Researcher: The target is a putative addiction module antidote protein from Bdellovibrionales, possibly one domain of it: MAKGAEFKKYLSNKLLDPKFAAEYIVSAIEENDSDFLNQALGDVVKAHGIADLAEETGIARQAIYAMTSKKGNPTLQNINKILNAIGLEITIKAKKSAS

The starting nanobody, numbered sequentially along its chain, is: QVQLQESGGGLVQAGGSLRLSCAASGSTGPLFVMGWYRQAPGKQRELVAAILRNGSPDYANSVKGRFTISRDNAANTVYLQMNSLKPEDTAVYYCNVLEPSSSFGGDSYWGQGTQVTVSS

This is the structural model for those sequences.
């Protein structure tokens, strides 16, 4: 078995849980690093199945591949459709002021 | 390439504690997931704990309540505090880190392992 296979099997199972998938995506939203977000979204999409997500969202499979790649630049609409299909939603909160 | 330096293993009596550390160097960017695996003689390597960049942990059932994983992102270091150790925890413990890439789950790197031996 190739080195690292144990972690990839673990990750593919854990990302099916919406709470863990949300934490995985949020943990990738570190300041100034969109490559983490694209990686995390791509991992979640691959764990759920690109063919199934394409059917549910109406987004072409090739578009899902492209938007979740390292160089991807997905539209907010498509991100929202994919997240809703896997049981997640985007919310916006005001940042806390320093007091 | 990412290089991992593990420390903190050793021999301890049952009920005792150990703290493992793993410092990562040579990464081209921030590390995403960090964790610990272990392999006992004659057994397959198994996950002990993993921790996301924001500090959110995940544990194997066999160690919940006894082990605590943490990370210092500024130092690129992951820790495993092991309390209430049992002879069943005897194993080589491996540090594992993931660097983002085009591959599912990124590129993984592994330490050489540190022996933990728990005597009764």
């Amino acid at each position: 078995m190739a080195k690292g296979a144990e972690f990839k099997k673990y990750l593919s199972n854990k990302l099916l849980d919406p709470k863990f998938a949300a934490e995985y995506i949020v943990s990738a939203i570190e300041e100034n690093d969109s490559d983490f977000l694209n990686q995390a979204l791509g991992d979640v999409v691959k764990a759920h199945g690109i063919a199934d997500l394409a059917e549910e969202t109406g987004i072409a499979r090739q578009a899902i591949y492209a938007m979740t790649s390292k160089k991807g630049n997905p539209t907010l609409q498509n991100i929202n459709k994919i997240l809703n299909a896997i049981g997640l939603e985007i919310t916006i909160k005001a940042k806390k002021s320093a007091s | 390439q990412v290089q991992l330096q593990e420390s903190g293993g050793g021999l301890v009596q049952a009920g005792g504690s150990l703290r493992l550390s793993c410092a990562a160097s040579g990464s081209t960017g921030p590390l995403f997931v960090m964790g610990w695996y272990r392999q006992a003689p004659g057994k397959q390597r198994e996950l002990v704990a993993a921790i996301l960049r924001n500090g959110s942990p995940d544990y194997a059932n066999s160690v919940k309540g006894r082990f605590t994983i943490s990370r210092d992102n500024a130092a690129n270091t992951v820790y495993l505090q092991m309390n209430s150790l049992k002879p069943e925890d005897t194993a080589v413990y491996y540090c594992n880190v993931l660097e983002p890439s085009s591959s599912f789950g990124g590129d993984s790197y592994w330490g050489q392992g540190t022996q933990v031996t728990v005597s009764s």

Modeller: All structures and binding outcomes here are computed predictions, not measurements.

Researcher: How does R53K/D58F, in the binder's CDR2, alter the interaction?

Modeller: It is predicted to weaken, so the starting design stays the current lead. K53 swaps arginine's salt bridge with target E30 for one with E31. F58 rests against target F20 and E23, but gives up aspartate's hydrogen bond to Y10 and salt bridge with K14, probably the costlier change.

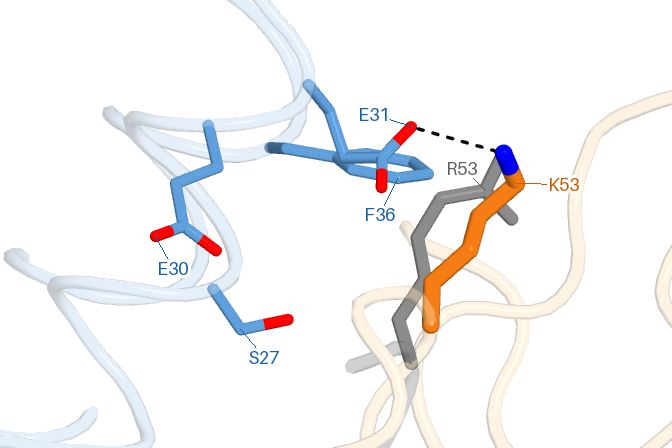
R53K beside target E30, E31 and F36, with the old side chain gray, the new one orange and target residues blue. Only one of the repeated predictions is pictured each time, with dashes for its possible hydrogen bonds; the text goes by what most predictions agree on, which may be fewer bonds.

Researcher: Does binding rise after G105L/S108A in CDR3?

Modeller: Yes, predicted binding rises, and this mutant becomes the current lead. L105 keeps glycine's backbone hydrogen bond to target D43 and adds a side chain against K8, L11, S12 and D43. A108 nestles against target G4, which serine only grazed. Extra buried nonpolar surface may explain the gain, though either edit could contribute.

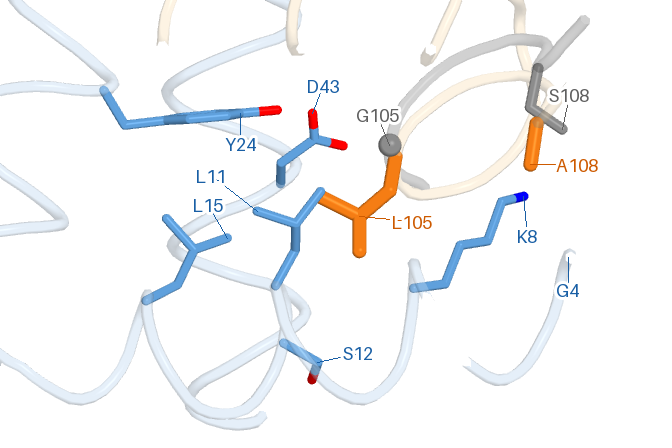
G105L/S108A with target G4, K8, L11, S12 and D43.

Researcher: Is P30A/F104W a stronger binder than the current lead?

Modeller: No, it is modelled as equivalent and is not kept. In CDR1, alanine touches target F36 as proline did. In CDR3, tryptophan preserves phenylalanine's contacts with target K8, S12, D43, K46 and A47, adding a hydrogen bond to the D43 backbone. Either large aromatic seems to fit.

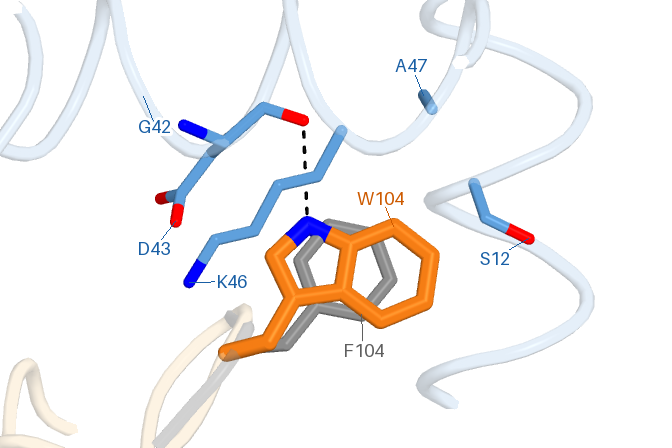
F104W with target S12, D43, K46 and A47.

Researcher: Could P100L/F104Q boost affinity?

Modeller: No, predicted affinity drops sharply. L100 in CDR3 still meets target F36, but Q104 only brushes the helical surface that phenylalanine covered. Replacing a broad ring with a flexible polar chain is the likelier cause.

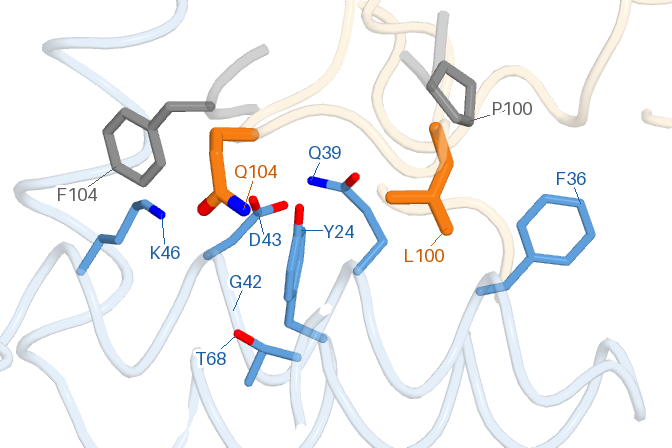
P100L/F104Q with target F36, Q39, D43 and K46.

Researcher: What does S56K in CDR2 do to the interaction?

Modeller: The prediction is essentially unaltered, so the current lead stands. Lysine lies against target E23 but loses serine's hydrogen bond and forms no salt bridge. That hydrogen bond appears dispensable.

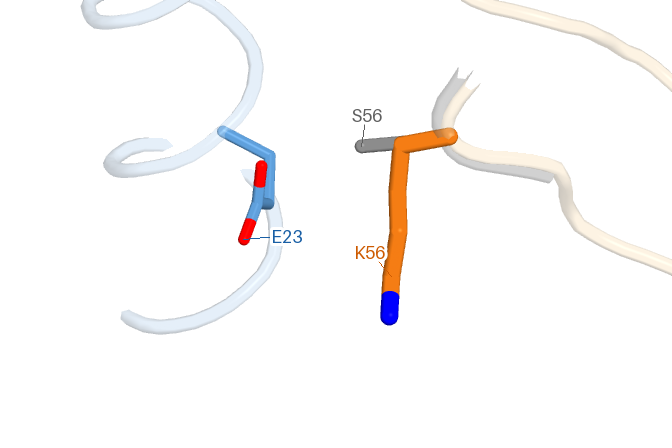
S56K with target E23.

Researcher: Does binding go up with S56I/D58E?

Modeller: No, computed binding falls steeply. I56 touches target E23 without a hydrogen bond, much as lysine did. E58 keeps the salt bridge with target K14 but loses the bond to Y10, and binder A50 loses Y10 too. Aspartate's shorter reach may matter as well as its charge.

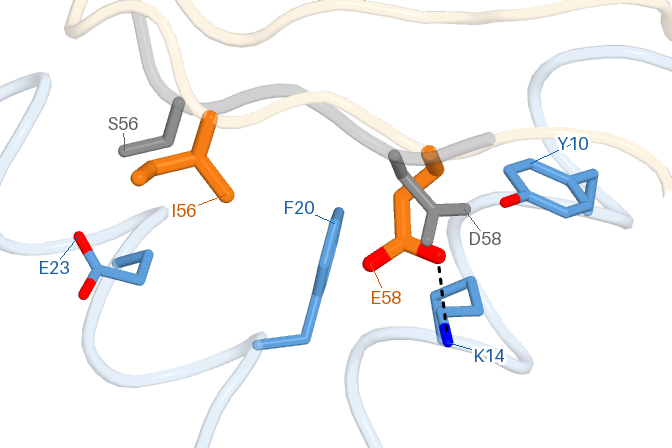
S56I/D58E with target Y10, K14, F20 and E23.

Researcher: Does L52S/G106A bind more strongly than the current lead?

Modeller: No, it is predicted to be far weaker, and the binder shifts on the target. L52 in CDR2 covered target F20, E23 and Y24, whereas the small, polar serine barely reaches E23. In CDR3, A106 loses glycine's backbone hydrogen bond to target K8. Either loss could unseat the binder.

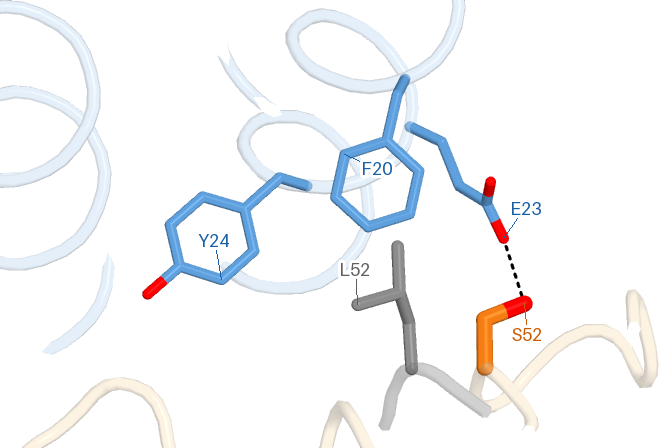
L52S with target F20, E23 and Y24.

Researcher: Might V33I/L105G improve affinity?

Modeller: No, it likely reduces it in the model. I33 in CDR1 keeps valine's contacts with target F7 and Y24 but loses L11. G105 retains the backbone bond to target D43 while shedding leucine's packing. Both withdraw from target L11, suggesting that covering this hydrophobic residue helps.

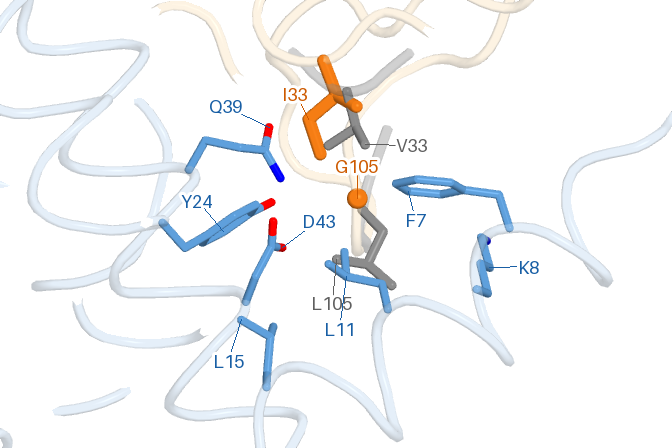
V33I/L105G with target F7, K8, L11, Y24 and D43.

Researcher: How does D58A/P100Y change the interaction?

Modeller: The modelled interaction is diminished. Y100 keeps target F36, adds Q39 and hydrogen bonds to the D35 backbone. Alanine at 58, however, can bond with neither target Y10 nor K14, which plausibly outweighs those additions.

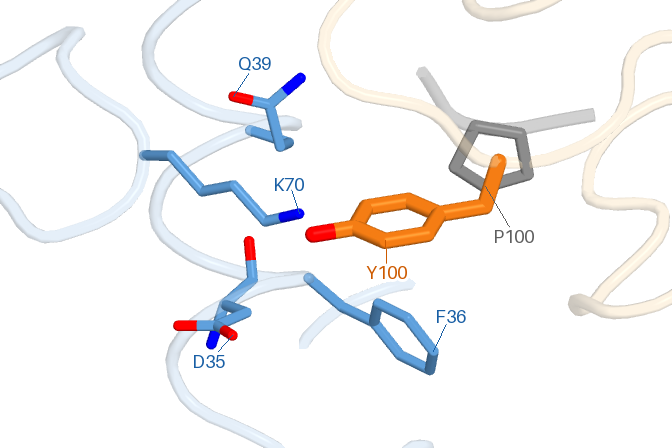
P100Y with target D35, F36 and Q39.

Researcher: Does binding rise when R53K/D58F is made on the current lead?

Modeller: No, it is again expected to fall. Here arginine and lysine at 53 both pair with target E31, which points toward position 58. F58 lies against target Y10, K14 and F20, but packing apparently cannot replace aspartate's polar bonds.

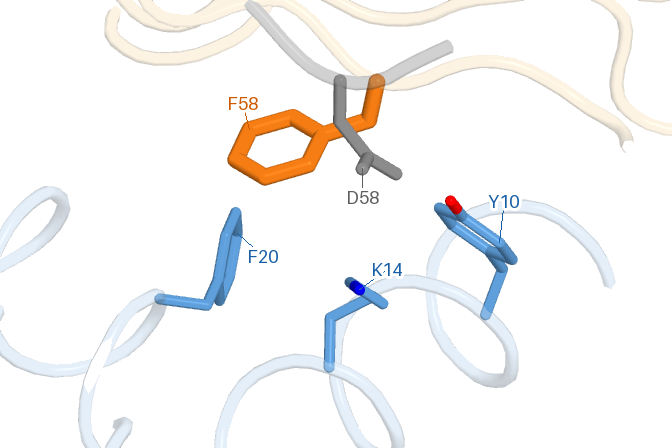
D58F with target Y10, K14 and F20.

Researcher: Is F104V stronger than the current lead?

Modeller: No, the prediction is weaker. Valine only skims target D43 and K46, losing S12, A47 and the backbone bond to K8. This lone edit suggests that the position needs size as well as hydrophobicity.

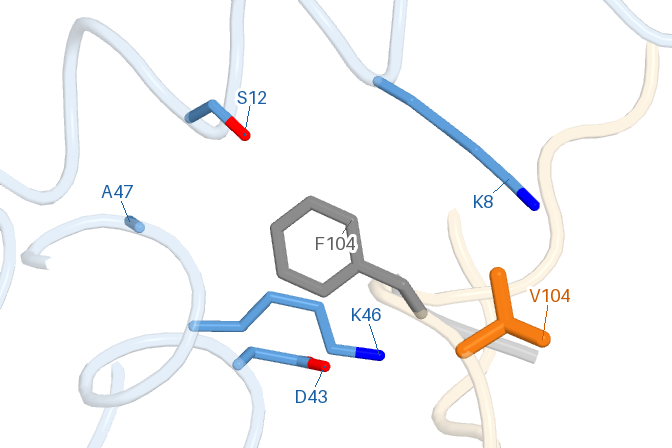
F104V with target K8, S12, D43, K46 and A47.

Researcher: Could P100R strengthen binding?

Modeller: Yes, it is predicted to, and this mutant becomes the current lead. Arginine keeps proline's contact with target F36 and adds a salt bridge with D43. Its long chain can pack while its charged tip reaches the acid, apparently outweighing some packing lost by binder F32 and F104.

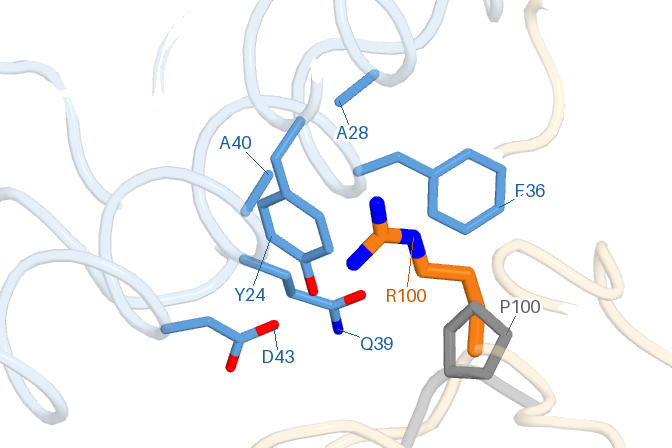
P100R with target F36, Q39 and D43.

Researcher: What effect does P30K/G106E have on the interaction?

Modeller: It is greatly diminished in the prediction. K30 keeps target F36 and gains salt bridges with E31 and D33. But E106 loses the backbone bond to target K8, without pairing with its charge, and binder Y37 loses target E6 and F7. The loop may need glycine's flexibility at 106.

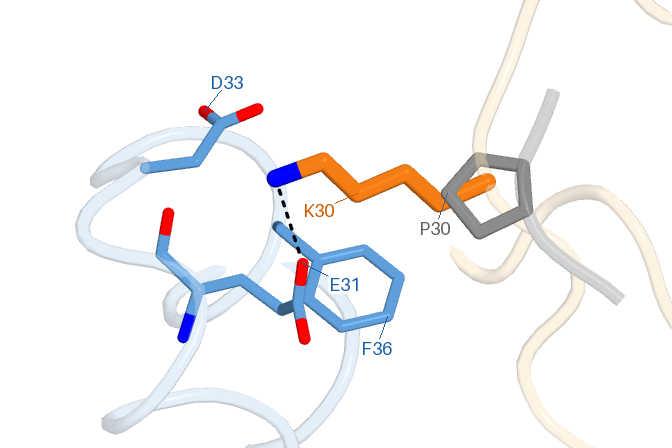
P30K with target E31, D33 and F36.

Researcher: Does binding increase after S103T in CDR3?

Modeller: No, computed binding stays flat, and the edit is dropped. Serine has no stable contact in the current lead, and threonine just grazes target K8, so the extra methyl seems to have little to do.

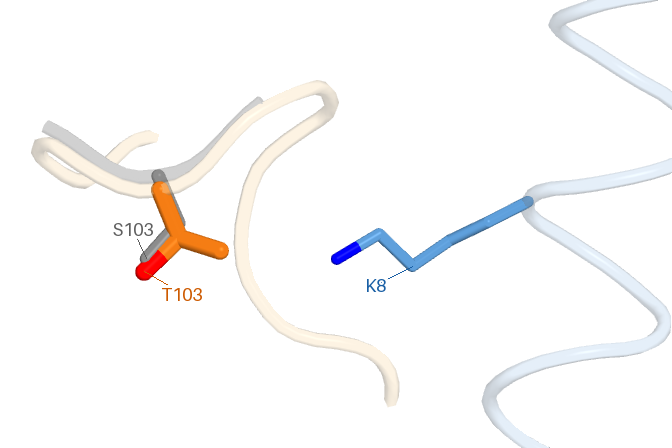
S103T with target K8.

Researcher: Is F32K/S102D a stronger binder than the current lead?

Modeller: Yes, it is modelled as stronger and becomes the current lead. F32 in CDR1 packed against target Y24; lysine hydrogen bonds to it, touches F36 and pairs with D43. In CDR3, S102 only brushed target Q39, whereas aspartate forms a salt bridge with K70. Binder R100 now engages target D33 and Q39, though it nears the like-charged K70. Better charge matching is a plausible reason, but the two edits cannot be separated.

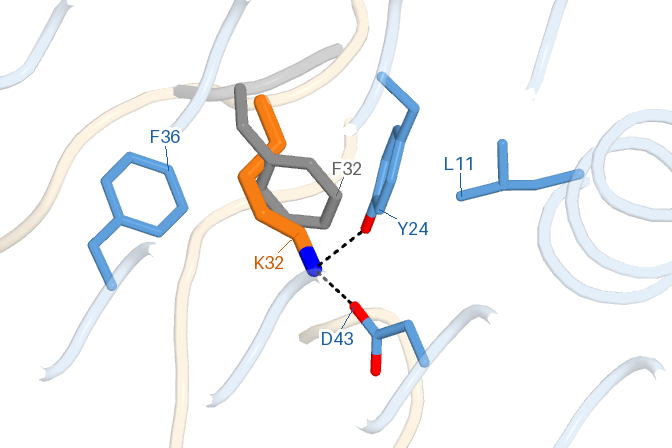
F32K with target Y24, F36 and D43.

Researcher: Could L52I raise affinity?

Modeller: No, predicted affinity stays level, so leucine remains. Isoleucine covers the same target F20, E23 and Y24. This aromatic-rich patch seems to accept either similarly sized hydrophobe.

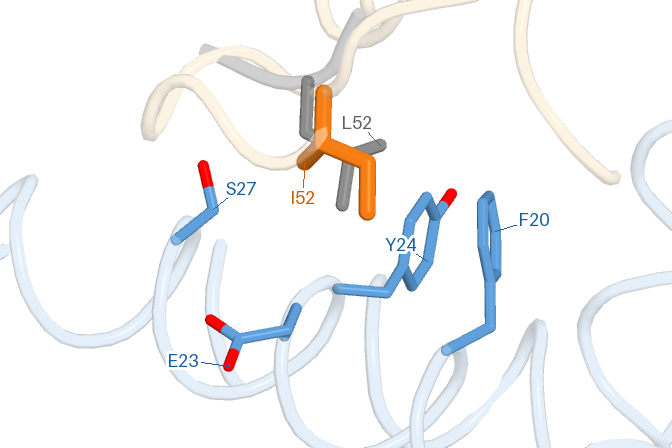
L52I with target F20, E23 and Y24.

Researcher: How does L98P/D102N in CDR3 alter the interaction?

Modeller: It is predicted to weaken greatly. Leucine spanned target F7, K8 and L11, while proline keeps only F7 and may distort the loop. Neutral N102 loses the salt bridge with target K70, and binder R100 lets go of D33 and F36. Both edits could be costly.

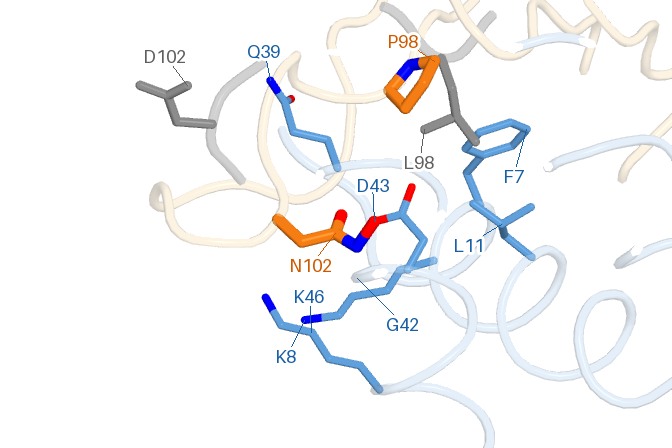
L98P/D102N with target F7, K8 and L11.

Researcher: Does binding rise with S56E/G106Q?

Modeller: No, modelled binding falls heavily. E56 still touches target E23, but now puts two negative charges together. Q106 loses glycine's backbone bond to target K8 and finds no lasting contact. Repulsion and a disturbed loop may both contribute.

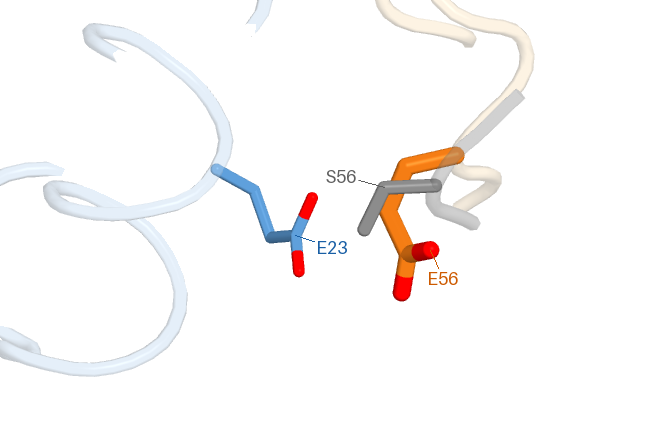
S56E with target E23.

Researcher: Which design is best overall?

Modeller: The one carrying F32K/P100R/S102D/G105L/S108A, predicted to bind far better than the start, with a confidently modelled interface: QVQLQESGGGLVQAGGSLRLSCAASGSTGPLKVMGWYRQAPGKQRELVAAILRNGSPDYANSVKGRFTISRDNAANTVYLQMNSLKPEDTAVYYCNVLERSDSFLGDAYWGQGTQVTVSS

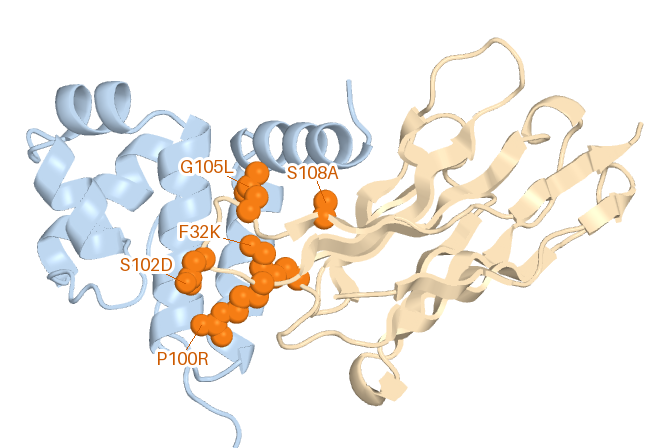
The final complex, with the target pale blue, the binder pale orange and side chains that differ from the start as orange spheres.

Researcher: What does this target want from a binder?

Modeller: The predictions favor nonpolar cover over its helices: a large aromatic at binder 104 against target D43, K46 and A47, leucine or isoleucine at 52 against F20 and Y24, and leucines at 98 and 105 around K8 and L11, with alanine at 108 beside G4.

They also favor matched charges: binder D58 for target Y10 and K14, R100 near F36 and the acids around it, and K32 together with D102 for target D43 and K70. Binder positions 30, 56 and 103 tolerate some changes without predicted gain.

They argue against shrinking 52 or 104, putting proline at 98 or an acid beside target E23, and replacing D58 or G106. Every mutant altering D58 or G106 is predicted to bind more weakly, though each carries a second edit. New salt bridges or hydrogen bonds seem unlikely to pay off if these existing contacts are lost.